Shaping a nanobody against a disulfide bond chaperone

The target is a disulfide bond chaperone from Verrucomicrobiota, or possibly one domain of it. Its site is mostly helical, with loops at the edges, and the binder is a 113-residue nanobody.

Target sequence: MSDDLDKDAVPEAIEIQCYFVRERNALLVRGDFSPIYTDYYLHLMQHGIRHLPEQDLLLKDGLAALGLHLAARPWNEAIAWTLSWQDPLQNVFLTGSNRAGNLVGRLFTEDVRERDQNLFISQVSVAGREPRQSLIEAHSLDFFELAESYYTRSEQRPARYFRLGGDDFVMISAQPECDLNWLFALDEEAIREIDQRETLSLLEVRHYRFDCGCGPERIYSIIANMNEESLEAVFDGSEVIAAGCPRCGARYTITSEALEAFRREQEK

Starting binder: DVQLVESGGGLVQPGGSLRLSCAASESLSRFSLMAWYRQGPGEQRELVAVIALTGRTAYADSVKGRFTISRDNAKNMVYLLMSNLRPEDTAVYYCNRGWEEPWGQGTQVTVSS

In silico complex, binder last:
């Protein structure tokens, strides 16, 4: 039975609006990410996750950049972005699914592979197809600059990201026949006045929330399918193990007793 | 920019209580999240408690059961009720809306016998 805080609601969803900028042939995508950031902080506190200030900024900007990107993509796509950074050594993993309307991220500082360069990796998944992967060299910890670089080098369509103050963000991406001179001349003032300066046609409103959907039962399902030798290796003589969700960092304590109970229930 | 003014700190004995206040220059109903942070001597600033506009709260493990965050959107105030204070709670306390500039001056809490 869920607790009272979750009984009537999933995490609060934000709206991301996607517009066509008429006569400029561009998409304009915008949203207020405050509710996603609220659930991000609630998640960190609930799971005892501690971040340095710059790590919070990195993840928050990454969530916004990916969210705006997702909203411009087909609704059947799921996308994962990985930033592999060498100094300081850290990885950022961000993922979201348009079908589920979710968006999460995790930062790794332990057991991170050292590499010769900083990398940004995008993986696009569509059910029934092999994932597509793109890889570029990363040259900034500013996720909006990273996302713009990804568009230029891998999507071959320019996009620009803008911060409007607070947690309000905008992405504008070129479409066929885009007025590129206009796109590259935009500044923050133009974006703040965009509804007055341009004719916007609303194409779609999508909803996203900071929600992984993981839980101990999913971890039990994964572990319960291991053979006895592998289970003994994982537990290593202990009655308890800790498992962290690789997508969102949620921490779970799993006992051999609880796993056995789960396995018995599944055999019914 | 939102101005945030913290107050209510002071010197208190172990086991004592304090209530911190944070006054905001703009309506709190604009902010999905409000939070208290603290910074002890020689330490990094750390998140202590959060409260969503919906009333959902979460706390650092070190303060669970002892601290209570609340918000009064009508008065543009955020509070941190601290009870059963310990020497390790000694810090400058700040309110914020999620690690955003500008920060207030903070309010010093010192727990000492």
């Amino acid at each position: 039975m869920s607790d009272d805080l979750d009984k009537d609601a999933v995490p609060e969803a934000i709206e991301i609006q996607c517009y066509f900028v008429r006569e400029r042939n561009a998409l304009l995508v915008r949203g207020d990410f405050s509710p996603i950031y609220t659930d991000y902080y609630l998640h960190l506190m609930q799971h005892g996750i501690r971040h340095l200030p710059e790590q919070d900024l990195l993840l928050k900007d990454g969530l916004a950049a990916l969210g705006l990107h997702l909203a411009a993509r087909p609704w059947n796509e799921a996308i994962a972005w990985t930033l592999s950074w060498q100094d300081p050594l850290q990885n950022v993993f961000l993922t979201g699914s348009n079908r589920a309307g979710n968006l999460v991220g995790r930062l790794f500082t332990e057991d991170v592979r050292e590499r010769d360069q900083n990398l940004f990796i995008s993986q696009v998944s569509v059910a029934g197809r092999e994932p597509r992967q793109s890889l570029i060299e990363a040259h900034s910890l500013d996720f909006f600059e990273l996302a713009e670089s990804y568009y230029t080098r891998s999507e071959q369509r320019p996009a620009r990201y803008f911060r409007l103050g607070g947690d309000d963000f905008v992405m504008i991406s070129a479409q066929p026949e885009c007025d590129l001179n206009w796109l590259f001349a935009l500044d923050e003032e133009a974006i703040r006045e965009i509804d007055q300066r341009e004719t916007l046609s609303l194409l779609e409103v999508r909803h996203y929330r900071f929600d992984c959907g993981c839980g101990p039962e999913r971890i039990y399902s994964i572990i319960a399918n291991m053979n006895e030798e592998s289970l003994e290796a994982v537990f290593d003589g202990s009655e308890v193990i800790a498992a962290g969700c690789p997508r969102c960092g949620a921490r779970y304590t799993i006992t051999s007793e609880a796993l056995e109970a789960f396995r018995r229930e599944q055999e019914k | 920019d939102v101005q945030l003014v913290e107050s209510g700190g002071g010197l208190v004995q172990p086991g004592g209580s304090l209530r911190l206040s944070c006054a905001a220059s703009e309506s709190l109903s604009r902010f999905s999240l409000m939070a208290w942070y603290r910074q002890g001597p020689g330490e990094q600033r750390e998140l202590v408690a959060v409260i969503a506009l919906t009333g959902r709260t979460a706390y650092a493990d070190s303060v669970k059961g002892r601290f209570t965050i609340s918000r009064d959107n009508a008065k543009n105030m955020v509070y941190l009720l601290m009870s059963n204070l310990r020497p390790e709670d000694t810090a400058v306390y700040y309110c914020n809306r999620g690690w955003e500039e500008p920060w207030g001056q903070g309010t010093q809490v010192t727990v000492s016998s």

Numbering runs sequentially along each chain rather than following an antibody scheme. All structures and outcomes here are computed, not measured.

The starting binder lies across the target helix bearing Thr38, Tyr41, Leu42 and Met45, with salt bridges to the target's Asp39, Arg50 and Lys60. Each trial changes the baseline, the best design so far.

Does A52R give better predicted affinity than the baseline? No, far poorer. The binder's Ala52, in CDR2, only grazes the target's Thr38, and with arginine no reliable pose emerges. There may be too little room for a long, charged side chain.

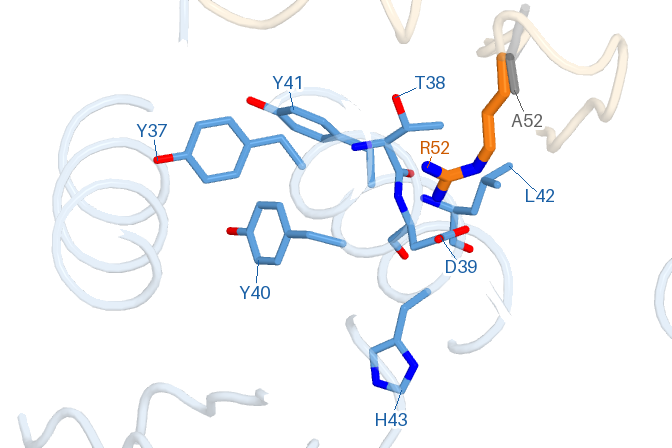
A52R laid onto the earlier pose near target residues Tyr37 to His43, with the old side chain gray, the new one orange and the target blue. Each close-up shows one of several predicted models, with close polar atoms joined by dashes; some don't hold up in repeat predictions, and the text doesn't count them.

What's the verdict on L33V? Unfavourable, with much weaker predicted binding. The binder's Leu33, in CDR1, rests against the target's Thr38 and Tyr41, whereas the valine variant has no dependable placement. Valine is also hydrophobic, but perhaps too short to reach both.

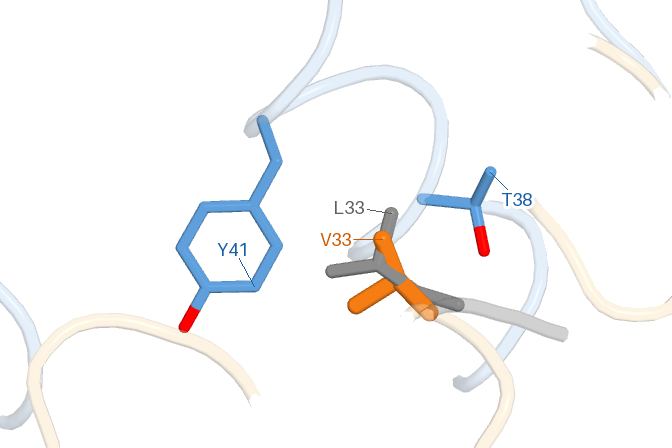
L33V with the target's Thr38 and Tyr41.

What is the binding consequence of S32H? Enhanced predicted binding. The binder's Ser32, in CDR1, touches the target's Ser34 and hydrogen-bonds to Thr38. Histidine keeps both interactions, adds a hydrogen bond to Glu12 and packs against Pro35 and Thr38. Its polar ring seems to cover more surface without sacrificing hydrogen bonding. S32H joins the baseline.

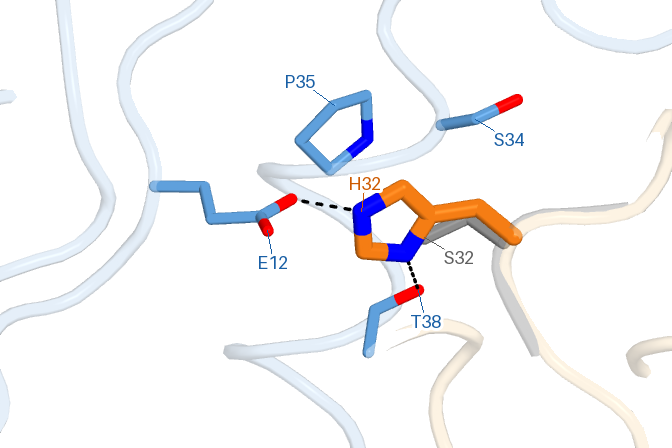
S32H with the target's Glu12, Ser34, Pro35 and Thr38.

Is predicted binding impaired by T54D? Not at all; it's enhanced. The binder's Thr54, in CDR2, just brushes the target's Glu12, and aspartate puts a negative charge near that same acidic residue. Like charges ordinarily repel, so the contacts don't explain the gain. T54D is kept.

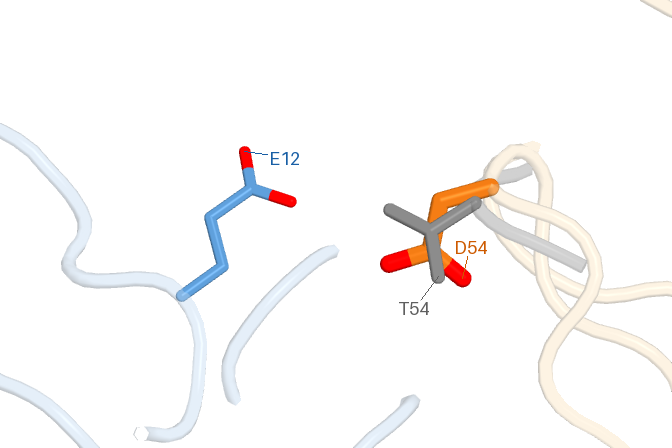
T54D with the target's Glu12.

Is R56Y predicted to strengthen or weaken binding? To weaken it sharply. The binder's Arg56, in CDR2, forms a salt bridge with the target's Asp39 and lies against Leu5 and Leu42. With tyrosine, the pose becomes uncertain. A ring can pack on leucines but cannot replace the positive charge, which is probably the costly loss.

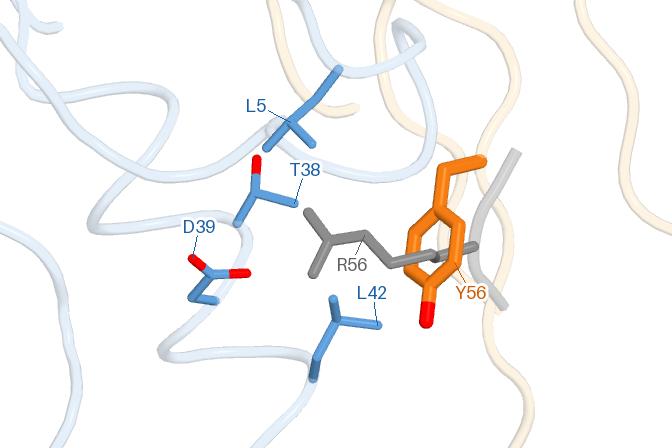
R56Y with the target's Leu5, Thr38, Asp39 and Leu42.

Does A52Y+T57Y improve predicted affinity over the baseline? No, it is far poorer. Both binder residues in CDR2 start with only glancing contacts, Ala52 with the target's Thr38 and Thr57 with Ser2, Leu5 and Leu42. The double variant has no trustworthy pose. Crowding is plausible, but neither tyrosine can be blamed alone.

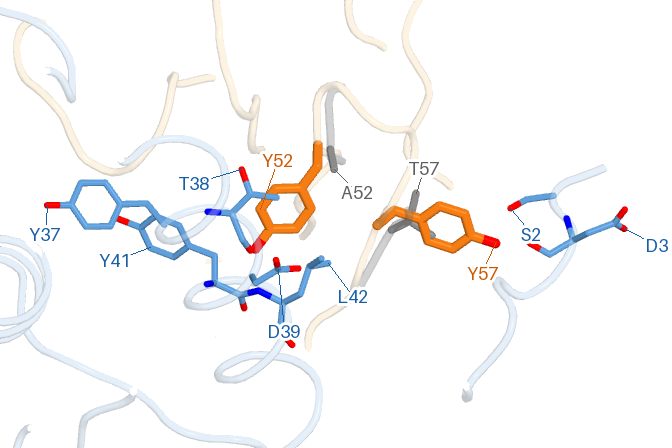
A52Y+T57Y laid onto the earlier pose, near the target's Ser2, Asp3, Thr38 and Leu42.

What's the verdict on A58D? Unfavourable, with a steep fall in predicted binding. The binder's Ala58, in CDR2, nestles against the target's Leu42 and Met45. Aspartate retains only Met45, although the binder's Val50 picks up Leu42. A carboxylate likely pays heavily for giving up water beside this hydrophobic patch.

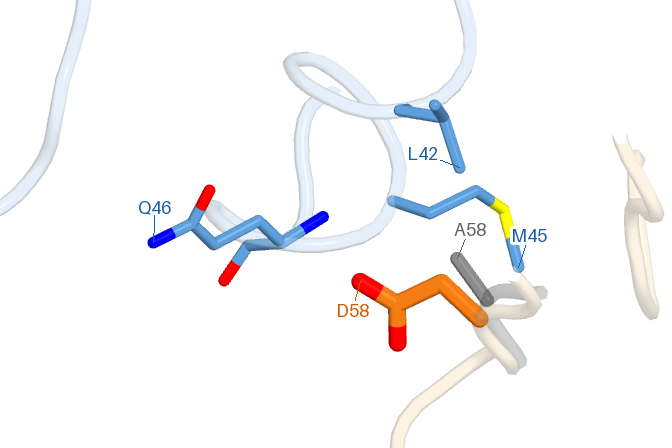
A58D with the target's Leu42, Met45 and Gln46.

What does R56N do to binding? It greatly reduces it in the prediction, leaving no settled pose. Asparagine is polar, but lacks the charge that pairs the binder's Arg56 with the target's Asp39 and the length that spans Leu5 and Leu42. Polarity alone appears insufficient.

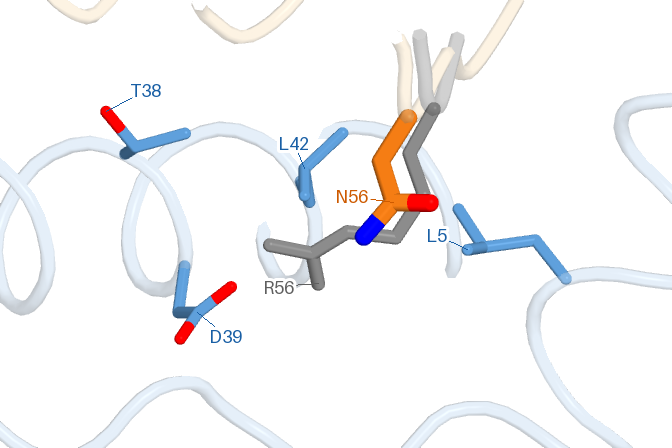
R56N with the target's Leu5, Thr38, Asp39 and Leu42.

Is predicted binding impaired by R56D? Yes, severely, and again the binder cannot be placed reliably. Aspartate would confront the target's Asp39 with a like charge. Since neutral replacements also fare badly, losing arginine's salt bridge and reach may be explanation enough.

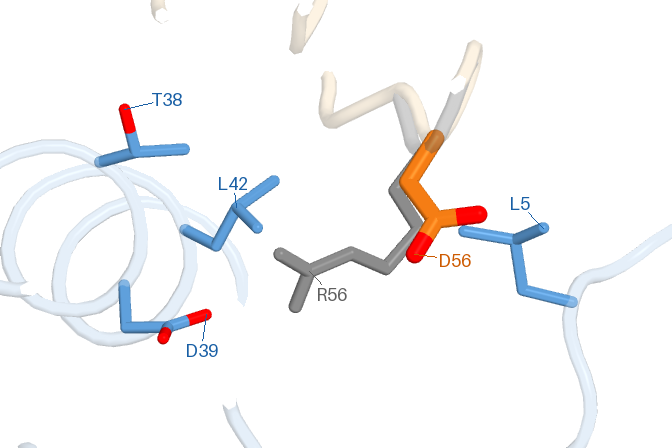
R56D laid onto the earlier pose, near the target's Leu5, Thr38, Asp39 and Leu42.

Is L33W predicted to strengthen or weaken binding? Neither; it stays about the same. Like leucine, tryptophan packs against the target's Thr38 and Tyr41. The binder's His32 gains packing on Glu12, and its Val50 trades Met45 for Tyr41 and Leu42, but its Gly98 loses backbone hydrogen bonds to Tyr41 and Lys60. Gains and losses may cancel, and leucine stays.

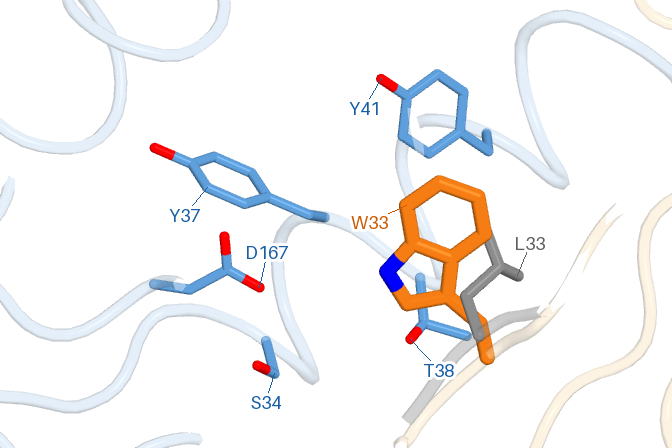
L33W with the target's Tyr37, Thr38, Tyr41 and Asp167.

Does A52D give better predicted affinity than the baseline? No, much poorer. Aspartate presses against the target's Thr38, which the binder's alanine only skims, but finds no charged partner. Every variant with a larger residue here fares badly, suggesting a tight space regardless of charge.

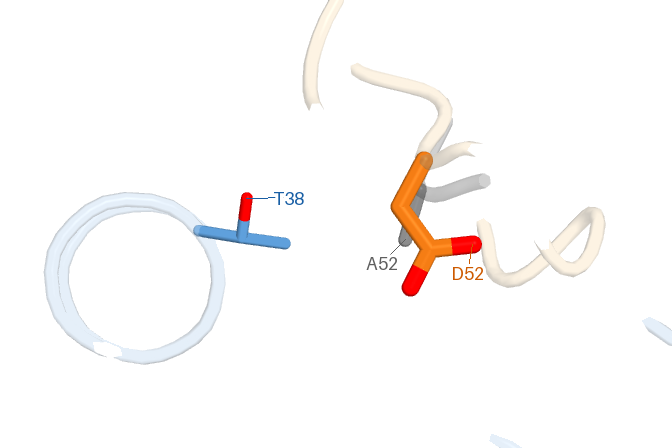
A52D with the target's Thr38.

What's the verdict on T57N+G98P? Favourable: predicted binding improves. In the binder's CDR3, proline replaces Gly98's backbone hydrogen bonds to the target's Tyr41 and Lys60 with packing against Tyr41. In CDR2, Asn57 keeps only a faint touch on Leu42, while the binder's Val50 loses Met45. Proline may stiffen the loop usefully, but the contributions cannot be separated. Both changes enter the baseline.

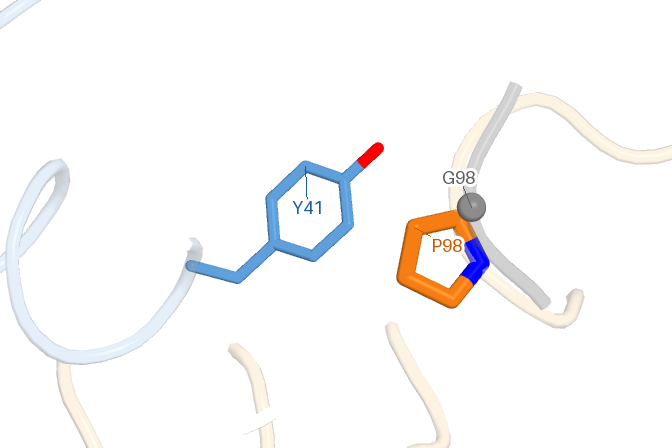
G98P with the target's Tyr41.

What is the binding consequence of Y59N? Essentially unaltered predicted binding. Either side chain at this CDR2 position hardly meets the target's Met45, so the ring seems dispensable. Elsewhere, the binder's Trp99 moves from the target's Pro53 and Asp56 to Tyr37, its Leu47 gains Tyr41 and its Ala58 loses Leu42. The baseline keeps tyrosine.

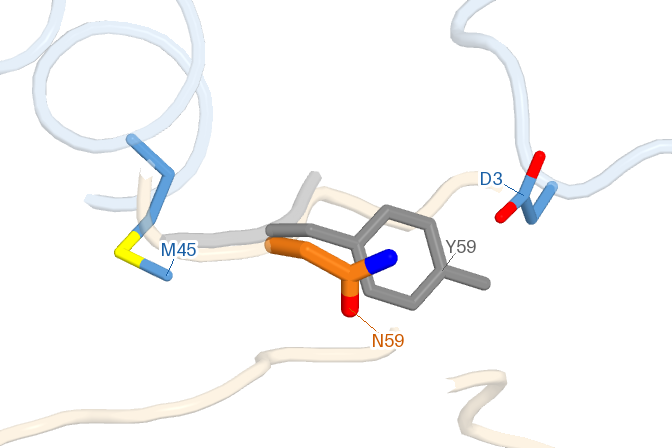
Y59N with the target's Asp3 and Met45.

Is predicted binding impaired by P98V? Yes, it is. Valine still packs against the target's Tyr41, and the binder's Trp99 even gains a hydrogen bond to Asp56. The contacts therefore don't account for the drop; proline's restraint on the backbone may be what matters.

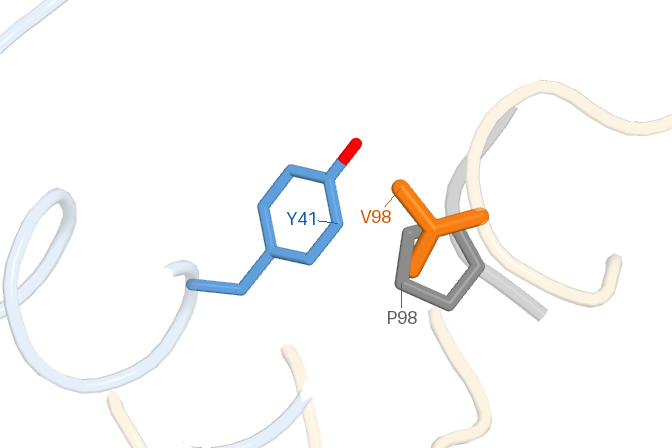
P98V with the target's Tyr41.

Is L33F+D54N predicted to strengthen or weaken binding? To weaken it greatly. Phenylalanine preserves leucine's contacts with the target's Thr38 and Tyr41, while Asn54 removes the like charge near Glu12 and has no lasting target contact. The binder's Val50 regains Met45 and its Arg56 reaches Ala9. None of this explains the loss, which cannot be assigned to either change.

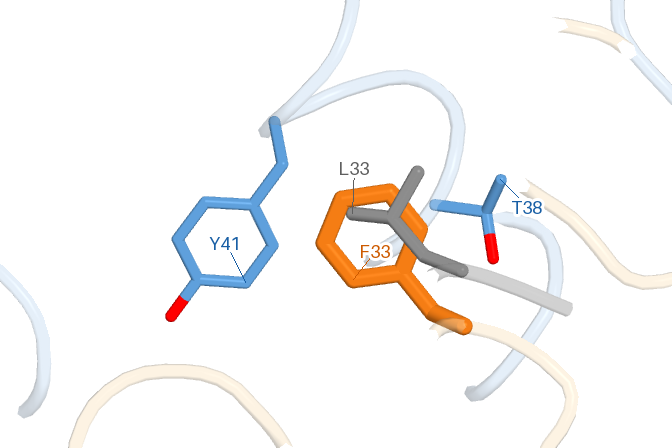
L33F with the target's Thr38 and Tyr41.

Does L33R give better predicted affinity than the baseline? Yes, better. Arginine keeps the packing against the target's Thr38 and Tyr41, adds Tyr37 and forms a salt bridge with Asp167, despite approaching the positive Lys60. Its long stem probably does leucine's job while its tip finds a charged partner. The binder's Val50 also gains Tyr41, and its framework Asp61 pairs with the target's Arg251, though this leaves the binder's Lys64 near that like charge. L33R is kept.

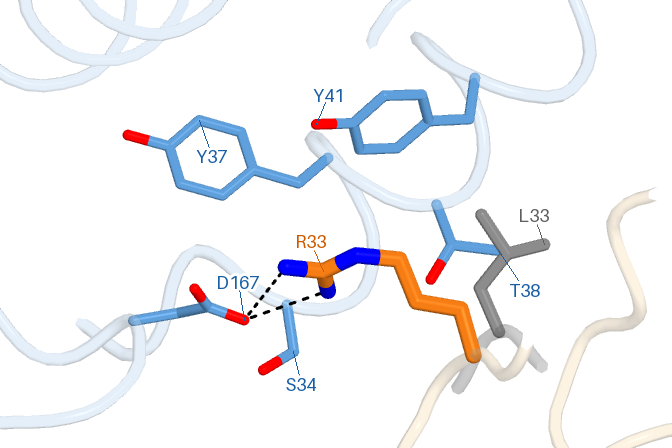
L33R with the target's Tyr37, Thr38, Tyr41 and Asp167.

The best design overall carries S32H+L33R+T54D+T57N+G98P. It has a confidently modelled interface and is predicted to bind far better than the starting binder.

Final binder: DVQLVESGGGLVQPGGSLRLSCAASESLSRFHRMAWYRQGPGEQRELVAVIALDGRNAYADSVKGRFTISRDNAKNMVYLLMSNLRPEDTAVYYCNRPWEEPWGQGTQVTVSS

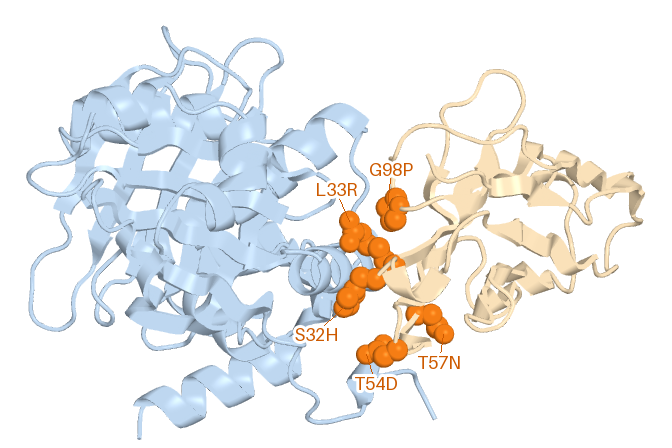
The final complex, with the target pale blue, the binder pale orange and the side chains that differ from the start as orange spheres.

The predictions favor a binder that covers the target's Thr38, Tyr41, Leu42 and Met45 and pairs with the charges around them. In CDR1, that means a hydrogen-bonding ring, histidine, at 32 and arginine at 33, long enough to pack on the helix and reach the target's Asp167. In CDR2, they favor arginine at 56 for the target's Asp39 and small, uncharged alanines at 52 and 58. Aspartate at 54 is preferred to threonine for reasons that remain unclear. In CDR3, proline at 98 suits the target's Tyr41 better than valine does.

The binder's Leu47, Val50 and Trp99 supply further packing, and its Glu46 and Asp61 pair with the target's Arg50 and Arg251, though none of these is varied. Binder position 59 appears tolerant. The predictions argue against shortening residue 33 to valine, enlarging residue 52, giving up Arg56 or putting an acid at 58 beside the hydrophobic patch.